Tuning a Small Binder to the Penicillinase Repressor, One Design at a Time

The surface to be covered is a mixed one. It has a strand with exposed backbone, helical stretches lined with greasy side chains, and charged residues, both acidic and basic, scattered between them. It belongs to the penicillinase repressor from Archaea, and the binder is a minibinder of 64 residues. Structures and rankings alike are computed here, and nothing has been measured at the bench.

Target sequence: MGMPFSFRVKMGQQEIEISGTREEVIKTIEELPSLVASISKAFESTKNREIAFTYPSVSPSSSCSEAVLKLLETDWGRQARTLTELGEALKTNAVHYPSTTLSGVLSWLLRKNKIKRWKTDRGYVYVLAGGKA
Starting binder sequence: NPPPEDYPRFEVEFMLIGKDGSLLPALRIRIRFRAPNERRAELFVEDLLEANPALAKRLRRVPQ

Backbone model:
Amino acid sequence: MGMPFSFRVKMGQQEIEISGTREEVIKTIEELPSLVASISKAFESTKNREIAFTYPSVSPSSSCSEAVLKLLETDWGRQARTLTELGEALKTNAVHYPSTTLSGVLSWLLRKNKIKRWKTDRGYVYVLAGGKA
Amino acid sequence: NPPPEDYPRFEVEFMLIGKDGSLLPALRIRIRFRAPNERRAELFVEDLLEANPALAKRLRRVPQ
């Protein structure tokens, strides 16, 4: 039995690892451009589908703070969400804010007692404040 | 627009059938990715295989 030989390609947050005997891996490297292209296409297709089905759709908003509040009012938003998740949900609704803008809006909403947060293993998570139980 | 870092990581593993029809017995192709849950991870795998049907026919998924 030959020692494992491996080859890894990192594609953003995805990784392909091909392992086996040296001879088997070298034979498979000729397929690699086609494999990489297929994985990239699948990732883009799955990301578009996931965005469409994972994040809520909300009506147009006049401000970042209004958009954030609308997202947190949905059933999706009742499961406490991170800044990253809120940013991705805004992008799904064709609204693009820099992360610094979103962070500032969240801080503003916290100071106005419109939202609350707590620390988790994923970082801070945010929900609507107040009388909803 | 990468997936959130707190999404769980998944791995799918394949064996490959060479163009001559022989199974490559030690070869493993491992694809690591993040998805919000197992159902969405399986949809990614389905999309992967649909993107290149000719290659998909030569892949044999290894049970986890």

In the starting model, the binder's second strand runs along the target's strand. Binder R28, R30 and R32 pair backbone to backbone with target S19, E17 and E15, and the side chains of R30 and R32 also form salt bridges with those glutamates. Binder L27, in the loop just before this strand, rests on target E24, V25 and T28. The binder's first helix lies over a greasy patch, with F44 on target A42, F43 and T46, and L48 on target I39. The second helix adds L55 against target L35, and R58 in a salt bridge with target E31.

Each design below changes one or two binder residues in the best design so far, called the baseline. A change is carried forward only if its design ranks higher than the baseline. Pause after each change is described and guess the result before reading on.

1. The first design carries N52F. Binder N52 sits in the loop after the first helix, where its side chain hydrogen-bonds to target S38. Phenylalanine is larger, aromatic and unable to make that bond. This design ranks far lower, and the starting design remains the baseline. The model finds no dependable placement for the changed binder, so there are no new contacts to read. A likely reason is that a bulky, greasy ring is a poor replacement for a small polar side chain beside a serine.

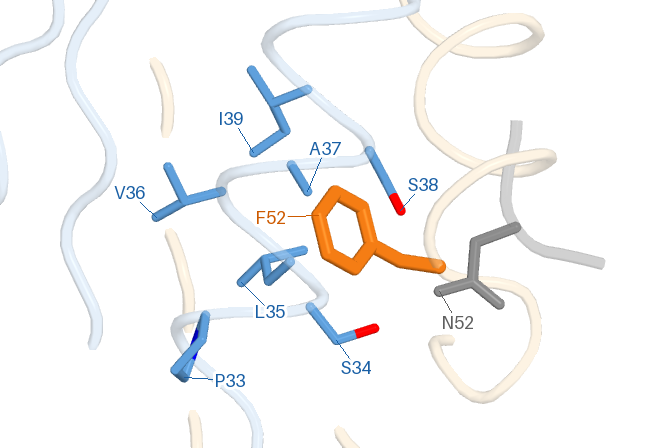
Binder N52F, with the old side chain gray, the new one orange and target residues P33 to I39 blue, the variant laid onto the earlier pose. Only one of the repeated predictions is pictured each time, with dashes for its possible hydrogen bonds; the text counts only contacts that most of the models share.

2. This design combines L27G/D47E. Binder L27 touches target E24, V25 and T28, and its backbone hydrogen-bonds to E24. Binder D47, on the first helix, touches target A42, hydrogen-bonds to T46 and forms a salt bridge with R49. Glycine removes a whole side chain, while glutamate keeps the negative charge on a longer one. The design ranks far lower, and its modelled placement is too uncertain to interpret. Glycine's lack of a greasy side chain may contribute, but the two changes come together and neither can be blamed alone.

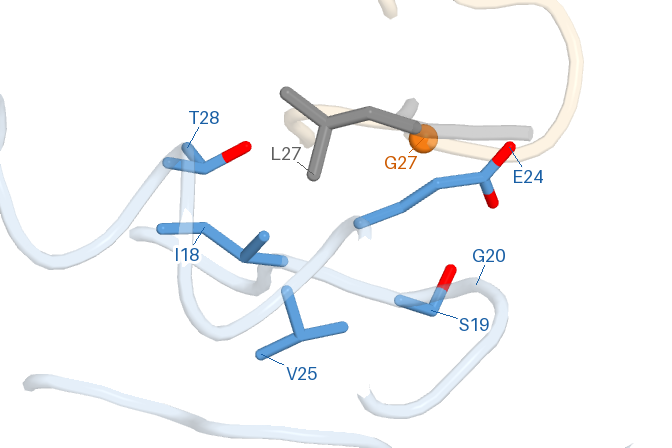
Binder L27G beside target I18, S19, G20, E24, V25 and T28.

3. Here the change is P2A, in the loose start of the binder chain. Proline 2 has no lasting contact with the target. The design ranks lower, so the baseline stays. Alanine 2 touches nothing on the target either. Elsewhere, binder L48 gains target A42, while R32 loses its packing against E17, D47 its packing against A42, and A51 its contact with S38. Nothing at position 2 itself explains the drop.

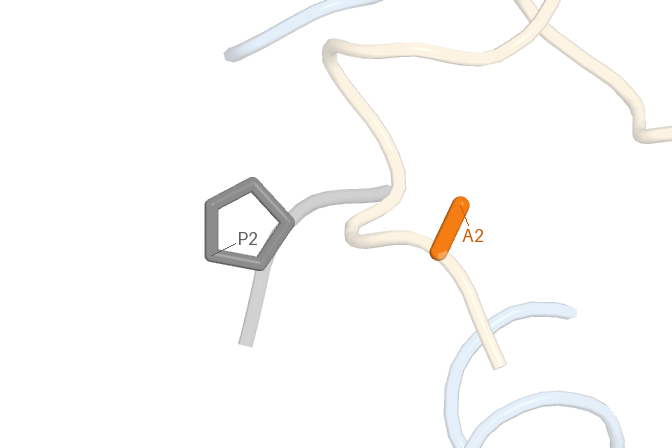
Binder P2A, the old binder laid onto the new pose, with no target residue close enough to be drawn.

4. The change is R58A, on the second helix. Binder R58 forms a salt bridge with target E31, and alanine is short and uncharged. The design ranks far lower, and the binder no longer has a clear predicted position on the target. Because this is a single change, the reading is fairly clean: losing the positive charge opposite an acidic residue is the probable cause.

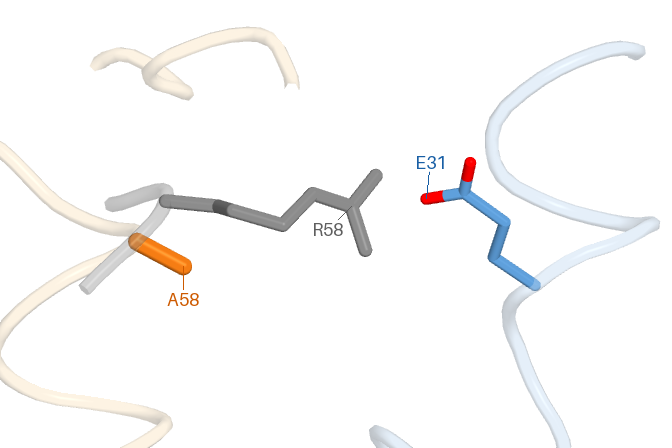
Binder R58A facing target E31.

5. Next comes Y7W, in the loop before the first strand. Binder Y7 only grazes target E50 and T54. Tryptophan is also aromatic, but larger and without the hydroxyl. The design ranks lower. W7 now rests against target F53, a reasonable partner for an aromatic ring. Meanwhile K19 loses its salt bridge with target E31, R32 its packing on E17 and D47 its packing on A42. The new aromatic contact may simply not repay those losses.

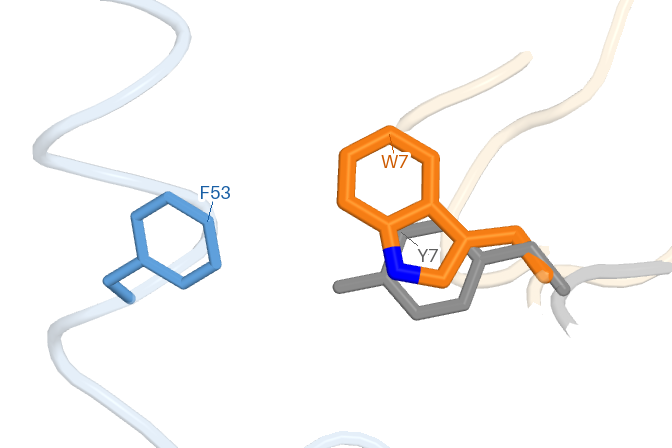
Binder Y7W near target F53, the old binder laid onto the new pose.

6. This design pairs D47N/N52A. Binder D47 holds target R49 through a salt bridge, hydrogen-bonds to T46 and touches A42, while N52 hydrogen-bonds to S38. Asparagine is close to aspartate in size but neutral, and alanine cannot hydrogen-bond through its side chain. The design ranks far lower, without a trustworthy pose. Losing the negative charge opposite R49 is a plausible factor, though the pairing leaves each change's share unknown.

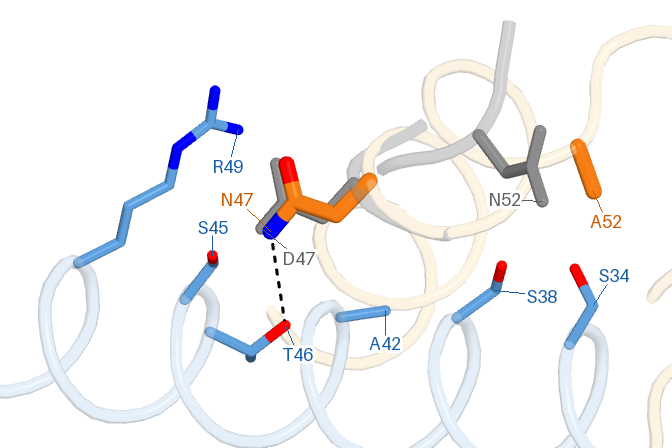
Binder D47N and N52A with target S34, S38, A42, S45, T46 and R49.

7. The change is A26T, in the loop leading into the second strand. In the baseline, the backbone of binder A26 hydrogen-bonds to target E24, and its small side chain adds little. Threonine brings a hydroxyl group. This design ranks higher, so T26 is carried forward and the baseline now contains it. The backbone bond to E24 remains and a further hydrogen bond to E24 joins it. Binder R40 also comes to rest on target F53. The likely benefit is a polar side chain placed beside a charged residue.

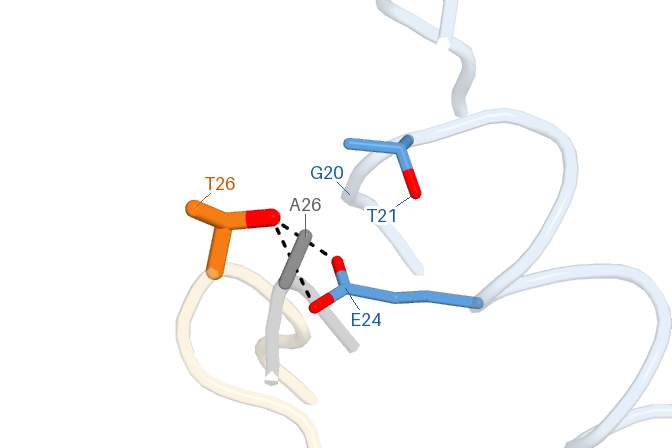
Binder A26T beside target G20, T21 and E24.

8. On top of T26, this design carries L55V/R58Q, both on the second helix. Binder L55 touches target S34 and L35, and R58 forms its salt bridge with E31. Valine is smaller than leucine, and glutamine is polar but uncharged. The design ranks far lower, and the binder settles in a different position. V55 touches target L35 and S38, but Q58 makes no lasting contact. Binder L16, L24 and T26 lose contacts with target T28, E24 and E24 respectively, while I31 reaches F43 and L48 reaches A42. The missing charge at position 58 probably matters, as in the R58A design, but V55 may contribute too.

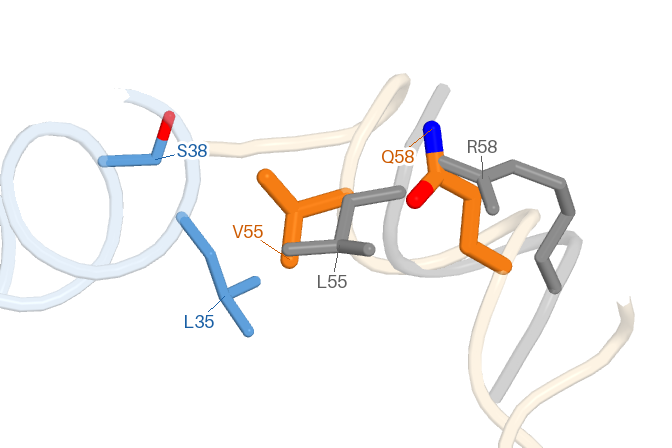
Binder L55V and R58Q, the old binder laid onto the new pose, with target L35 and S38.

9. The change is Y7K. Binder Y7 lies lightly against target E50, and lysine would place a positive charge near that acidic residue. The design ranks lower. K7 still makes only slight contact with E50. N52 regains a hydrogen bond to target S38, but L16 loses T28, L24 loses its packing on E24, and T26 loses its backbone bond to E24. Opposite charges alone evidently do not secure a better ranking, and the contacts do not show why tyrosine is preferred.

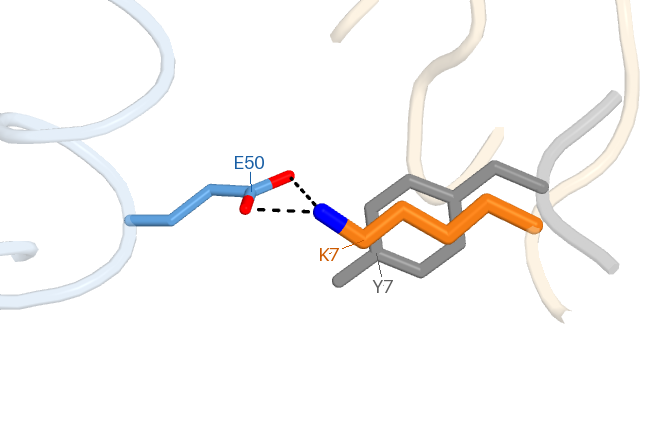
Binder Y7K beside target E50.

10. This design carries G18R, in the loop between the binder's first two strands. Glycine 18 has no lasting contact with the target, and arginine is long and positively charged. The design ranks lower. R18 finds no partner on the target. The backbone of binder P3 gains a hydrogen bond to target Q13, but T26 and L27 lose their backbone bonds to E24, and R32 loses its packing on E17. Those losses accompany the drop, but how the change at position 18 leads to them is not visible.

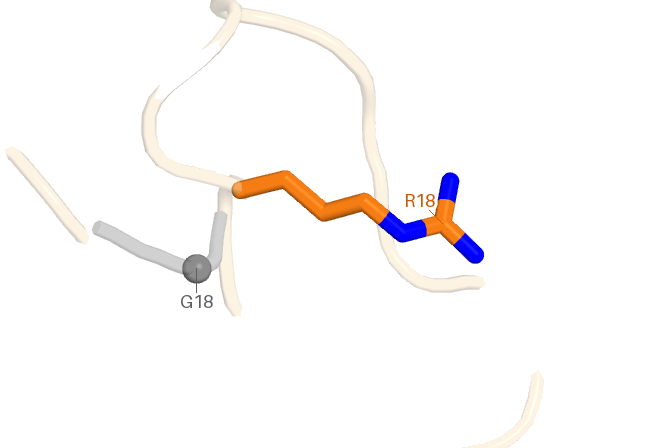
Binder G18R, the old binder laid onto the new pose, with no target residue close enough to be drawn.

11. The change returns to position 26 with T26G. Binder T26 makes two kinds of hydrogen bond to target E24, one from its backbone and one more besides. Glycine keeps a backbone but has no side chain. The design ranks far lower. G26 makes only faint contact with target S19, G20 and E24. F44, L48 and N52 pick up target T46, A42 and S38, while L24, L27 and R32 lose contacts with E24, E24 and E17. The result fits the idea that threonine's polar side chain is useful here.

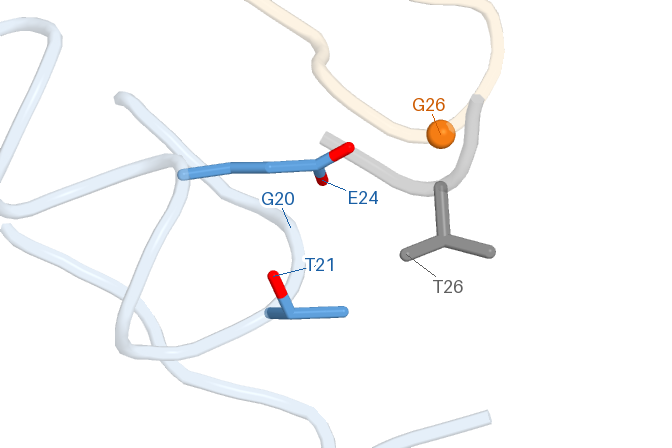
Binder T26G with target G20, T21 and E24.

12. Here the change is N52H. In the current baseline, binder N52 only skims target S34 and S38. Histidine is larger and can still hydrogen-bond. The design ranks lower, even though H52 itself looks busier: it packs against S34 and S38 and hydrogen-bonds to both, including the backbone of S34. Elsewhere, R32 gains packing on target E15, but L16 and L27 lose T28, and T26 loses its backbone bond to E24. Histidine's extra size may disturb the rest of the fit.

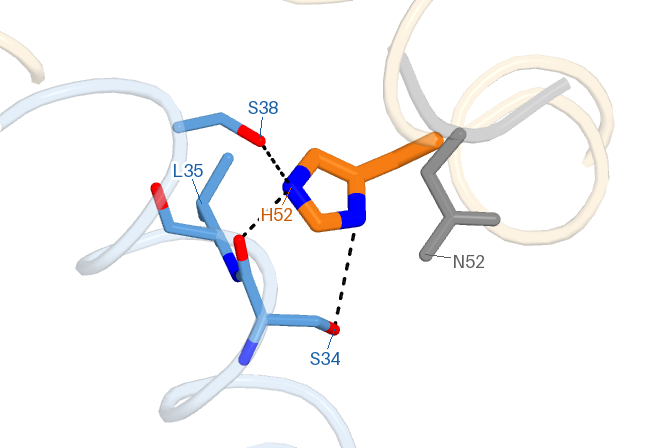
Binder N52H, the old binder laid onto the new pose, with target S34, L35 and S38.

13. This design combines P25A/R40I. Binder P25 lightly touches target E24. Binder R40, on the first helix, rests on target F53 but lies near R49, another positive charge. Isoleucine is greasy and neutral. The design ranks level with the baseline, so neither change is kept. The binder shifts position: the backbone of A25 bonds to E24, T26 reaches T21 and L16 reaches L35, while I40 has no lasting contact. L27, R32 and F44 lose contacts with T28, E17 and A42. Gains and losses may offset each other, and the two changes cannot be separated here.

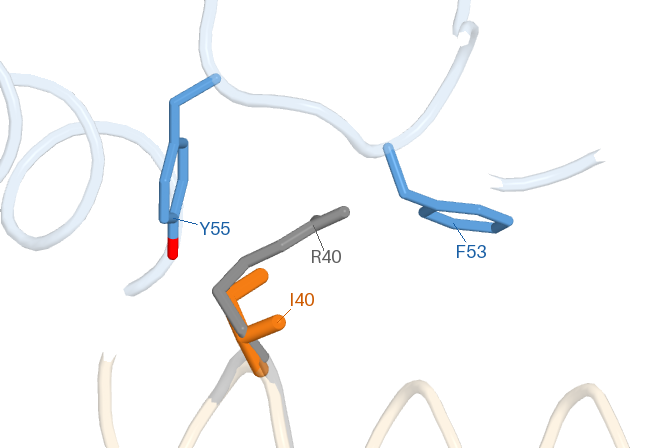
Binder R40I from the P25A/R40I design, the old binder laid onto the new pose, with target F53 and Y55.

14. Next is I29Y/L48V. Binder I29, on the second strand, touches target I18 and L35, and L48 touches I39. Tyrosine adds a ring and a hydroxyl, while valine trims a greasy side chain. The design ranks lower. Y29 keeps both of its neighbors and its side chain hydrogen-bonds to the backbone of target T28. V48 touches I39 and A42. K19 gains a salt bridge with E30 and R40 gains contacts with R49, while L55 loses S34. Most listed contacts are kept or gained, so they do not explain the drop.

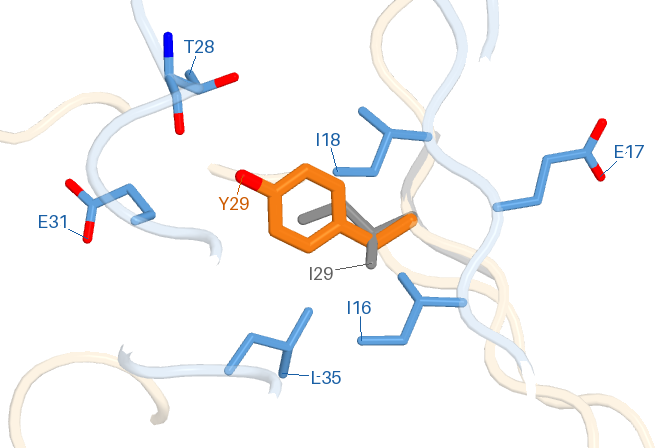
Binder I29Y with target I16, E17, I18, T28, E31 and L35.

15. This design carries F44I/L55I. Binder F44 sits on target A42 and F43, and L55 on S34 and L35. Isoleucine keeps both positions greasy but removes the ring at 44. The design ranks far lower. I44 touches F43 and T46, whereas I55 loses lasting contact altogether. L16 and L27 also lose contacts with T28, and L27 loses V25. New contacts appear from R9 to E15, F33 to F43 and P36 to S57. The lost ring at 44 may matter, but so may the lost contact at 55.

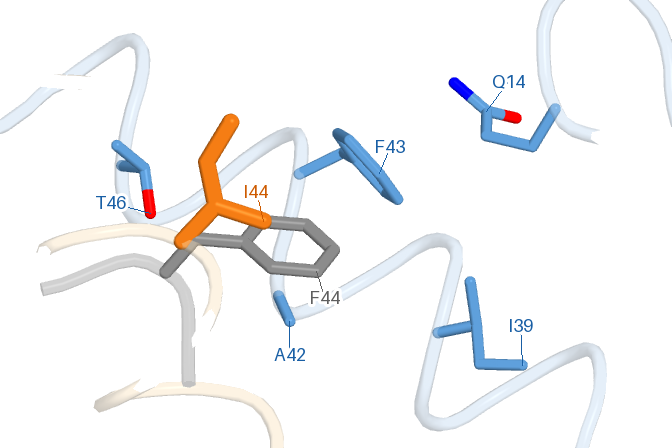
Binder F44I with target Q14, I39, A42, F43 and T46.

16. The change is R40I on its own, with proline left at position 25. As before, binder R40 rests on target F53 with its positive charge near R49. This design ranks higher, so I40 joins T26 in the baseline. I40 makes only light contact with target T46 and E50, and binder P36 now packs against E50. Since the direct contacts are modest, the likelier benefit is removing one of two like charges. The contrast with the P25A/R40I design also suggests that P25A held that pair back.

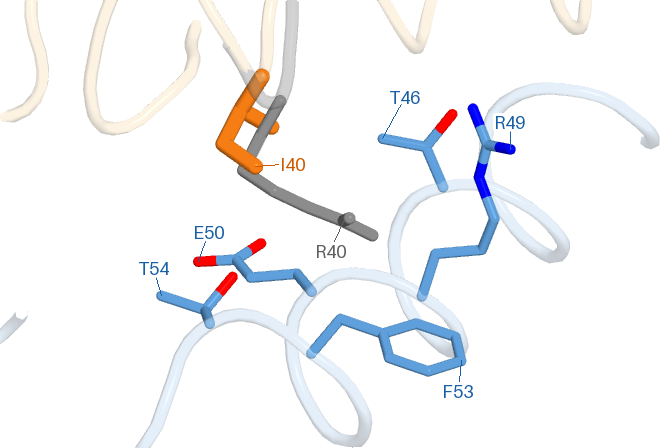
Binder R40I with target T46, R49, E50, F53 and T54.

17. Here the change is L24A, in the loop before the second strand. Binder L24 packs against target E24, and alanine is much smaller. The design ranks about equal to the baseline, which is therefore unchanged. A24 still touches E24, although I29 loses its contact with target L35. A large greasy side chain seems to contribute little beside this charged residue.

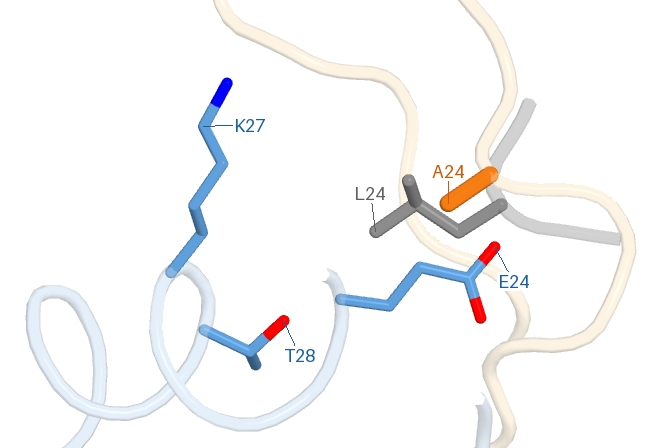
Binder L24A with target E24, K27 and T28.

18. This design combines L27I/L48F. Binder L27 touches target E24, V25 and T28, with a backbone bond to E24, and L48 touches S38 and I39. Isoleucine matches leucine in size but branches differently, while phenylalanine is larger and aromatic. The design ranks higher, and both changes enter the baseline. I27 keeps E24 and V25 but loses T28 and the backbone bond. F48 keeps S38 and I39 and adds L35. Y7 packs against E50, and T26 packs on G20 and its side chain hydrogen-bonds to the backbone of T21. The wider greasy contact of F48 is a plausible source of the gain, but the pair was not split.

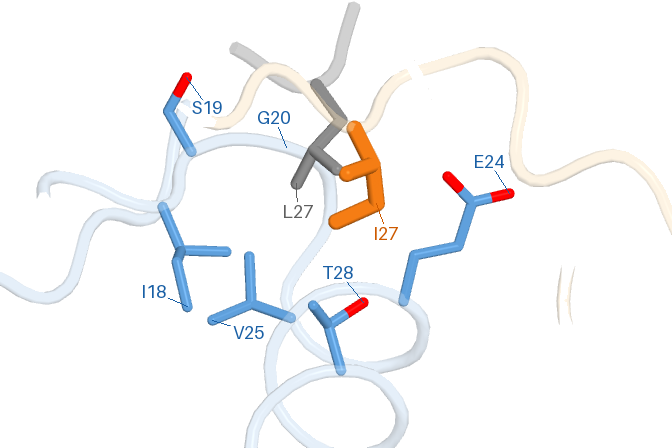
Binder L27I with target I18, S19, G20, E24, V25 and T28.

19. The change is I31L, in the middle of the second strand. Binder I31 packs on target I39. Leucine is equally greasy and the same size, with its branch placed differently. The design ranks far lower, and the baseline stands. L31 still touches I39 and adds I16. Farther away, Y7 loses its hydrogen bond to E50, L24 its packing on E24, and T26 its packing on G20. Size and polarity do not account for so large a drop, and the local contacts do not explain it.

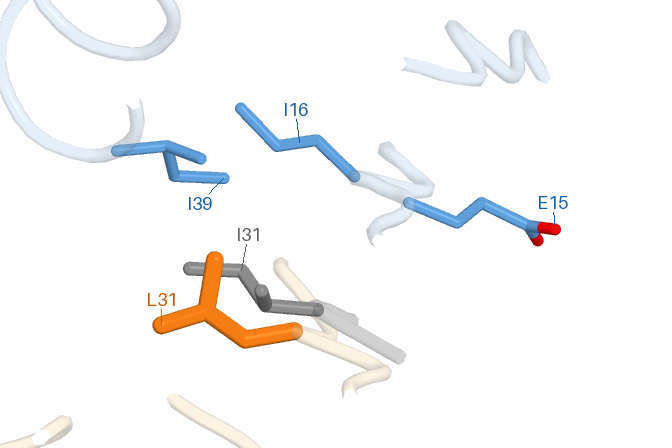
Binder I31L with target E15, I16 and I39.

The best design overall is therefore the L27I/L48F design, which also carries A26T and R40I. It ranks far higher than the starting design, and its predicted interface is confident.

Final binder sequence: NPPPEDYPRFEVEFMLIGKDGSLLPTIRIRIRFRAPNERIAELFVEDFLEANPALAKRLRRVPQ

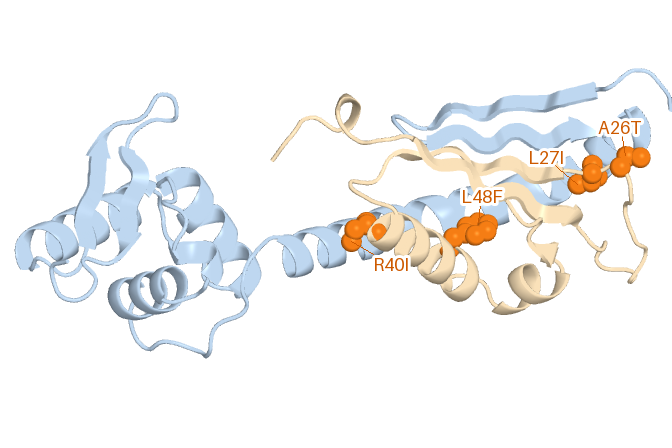
The whole final complex, with the target pale blue, the binder pale orange and the changed side chains as orange spheres.

What does this target want from a binder? The predictions favor a strand laid along target E15 to S19, with arginines at binder positions 30 and 32 facing the acidic E17 and E15. Those arginines were never changed, so their value is inferred from contacts alone. Beside them, position 31 favors isoleucine, and even leucine ranks far lower.

At the loop near target E24, a small polar side chain is favored: threonine at position 26 ranks above alanine, and glycine ranks far below threonine. Position 24 is more tolerant. Position 27 suits a branched greasy residue, although isoleucine's own share of the gain is unknown.

The first helix needs greasy side chains over target L35, I39, A42 and F43. Phenylalanine at 44 and 48 fits that pattern, though both positions were changed only in company. Position 40 favors neutral isoleucine over arginine, so avoid adding positive charge near target R49. Aspartate at 47 meets R49 instead, and both designs that alter it rank far lower, again with a second change present.

On the second helix, keep a positive charge at 58 for target E31; this is the clearest charge lesson. Leucine at 55 looks worth keeping, with less certainty. Keep asparagine at 52 and tyrosine at 7, since no replacement there ranks higher. Finally, do not judge a change by its own contacts alone. Histidine at 52 gains hydrogen bonds and still ranks lower, while changes at positions 2 and 18, which touch nothing on the target, also lower the ranking.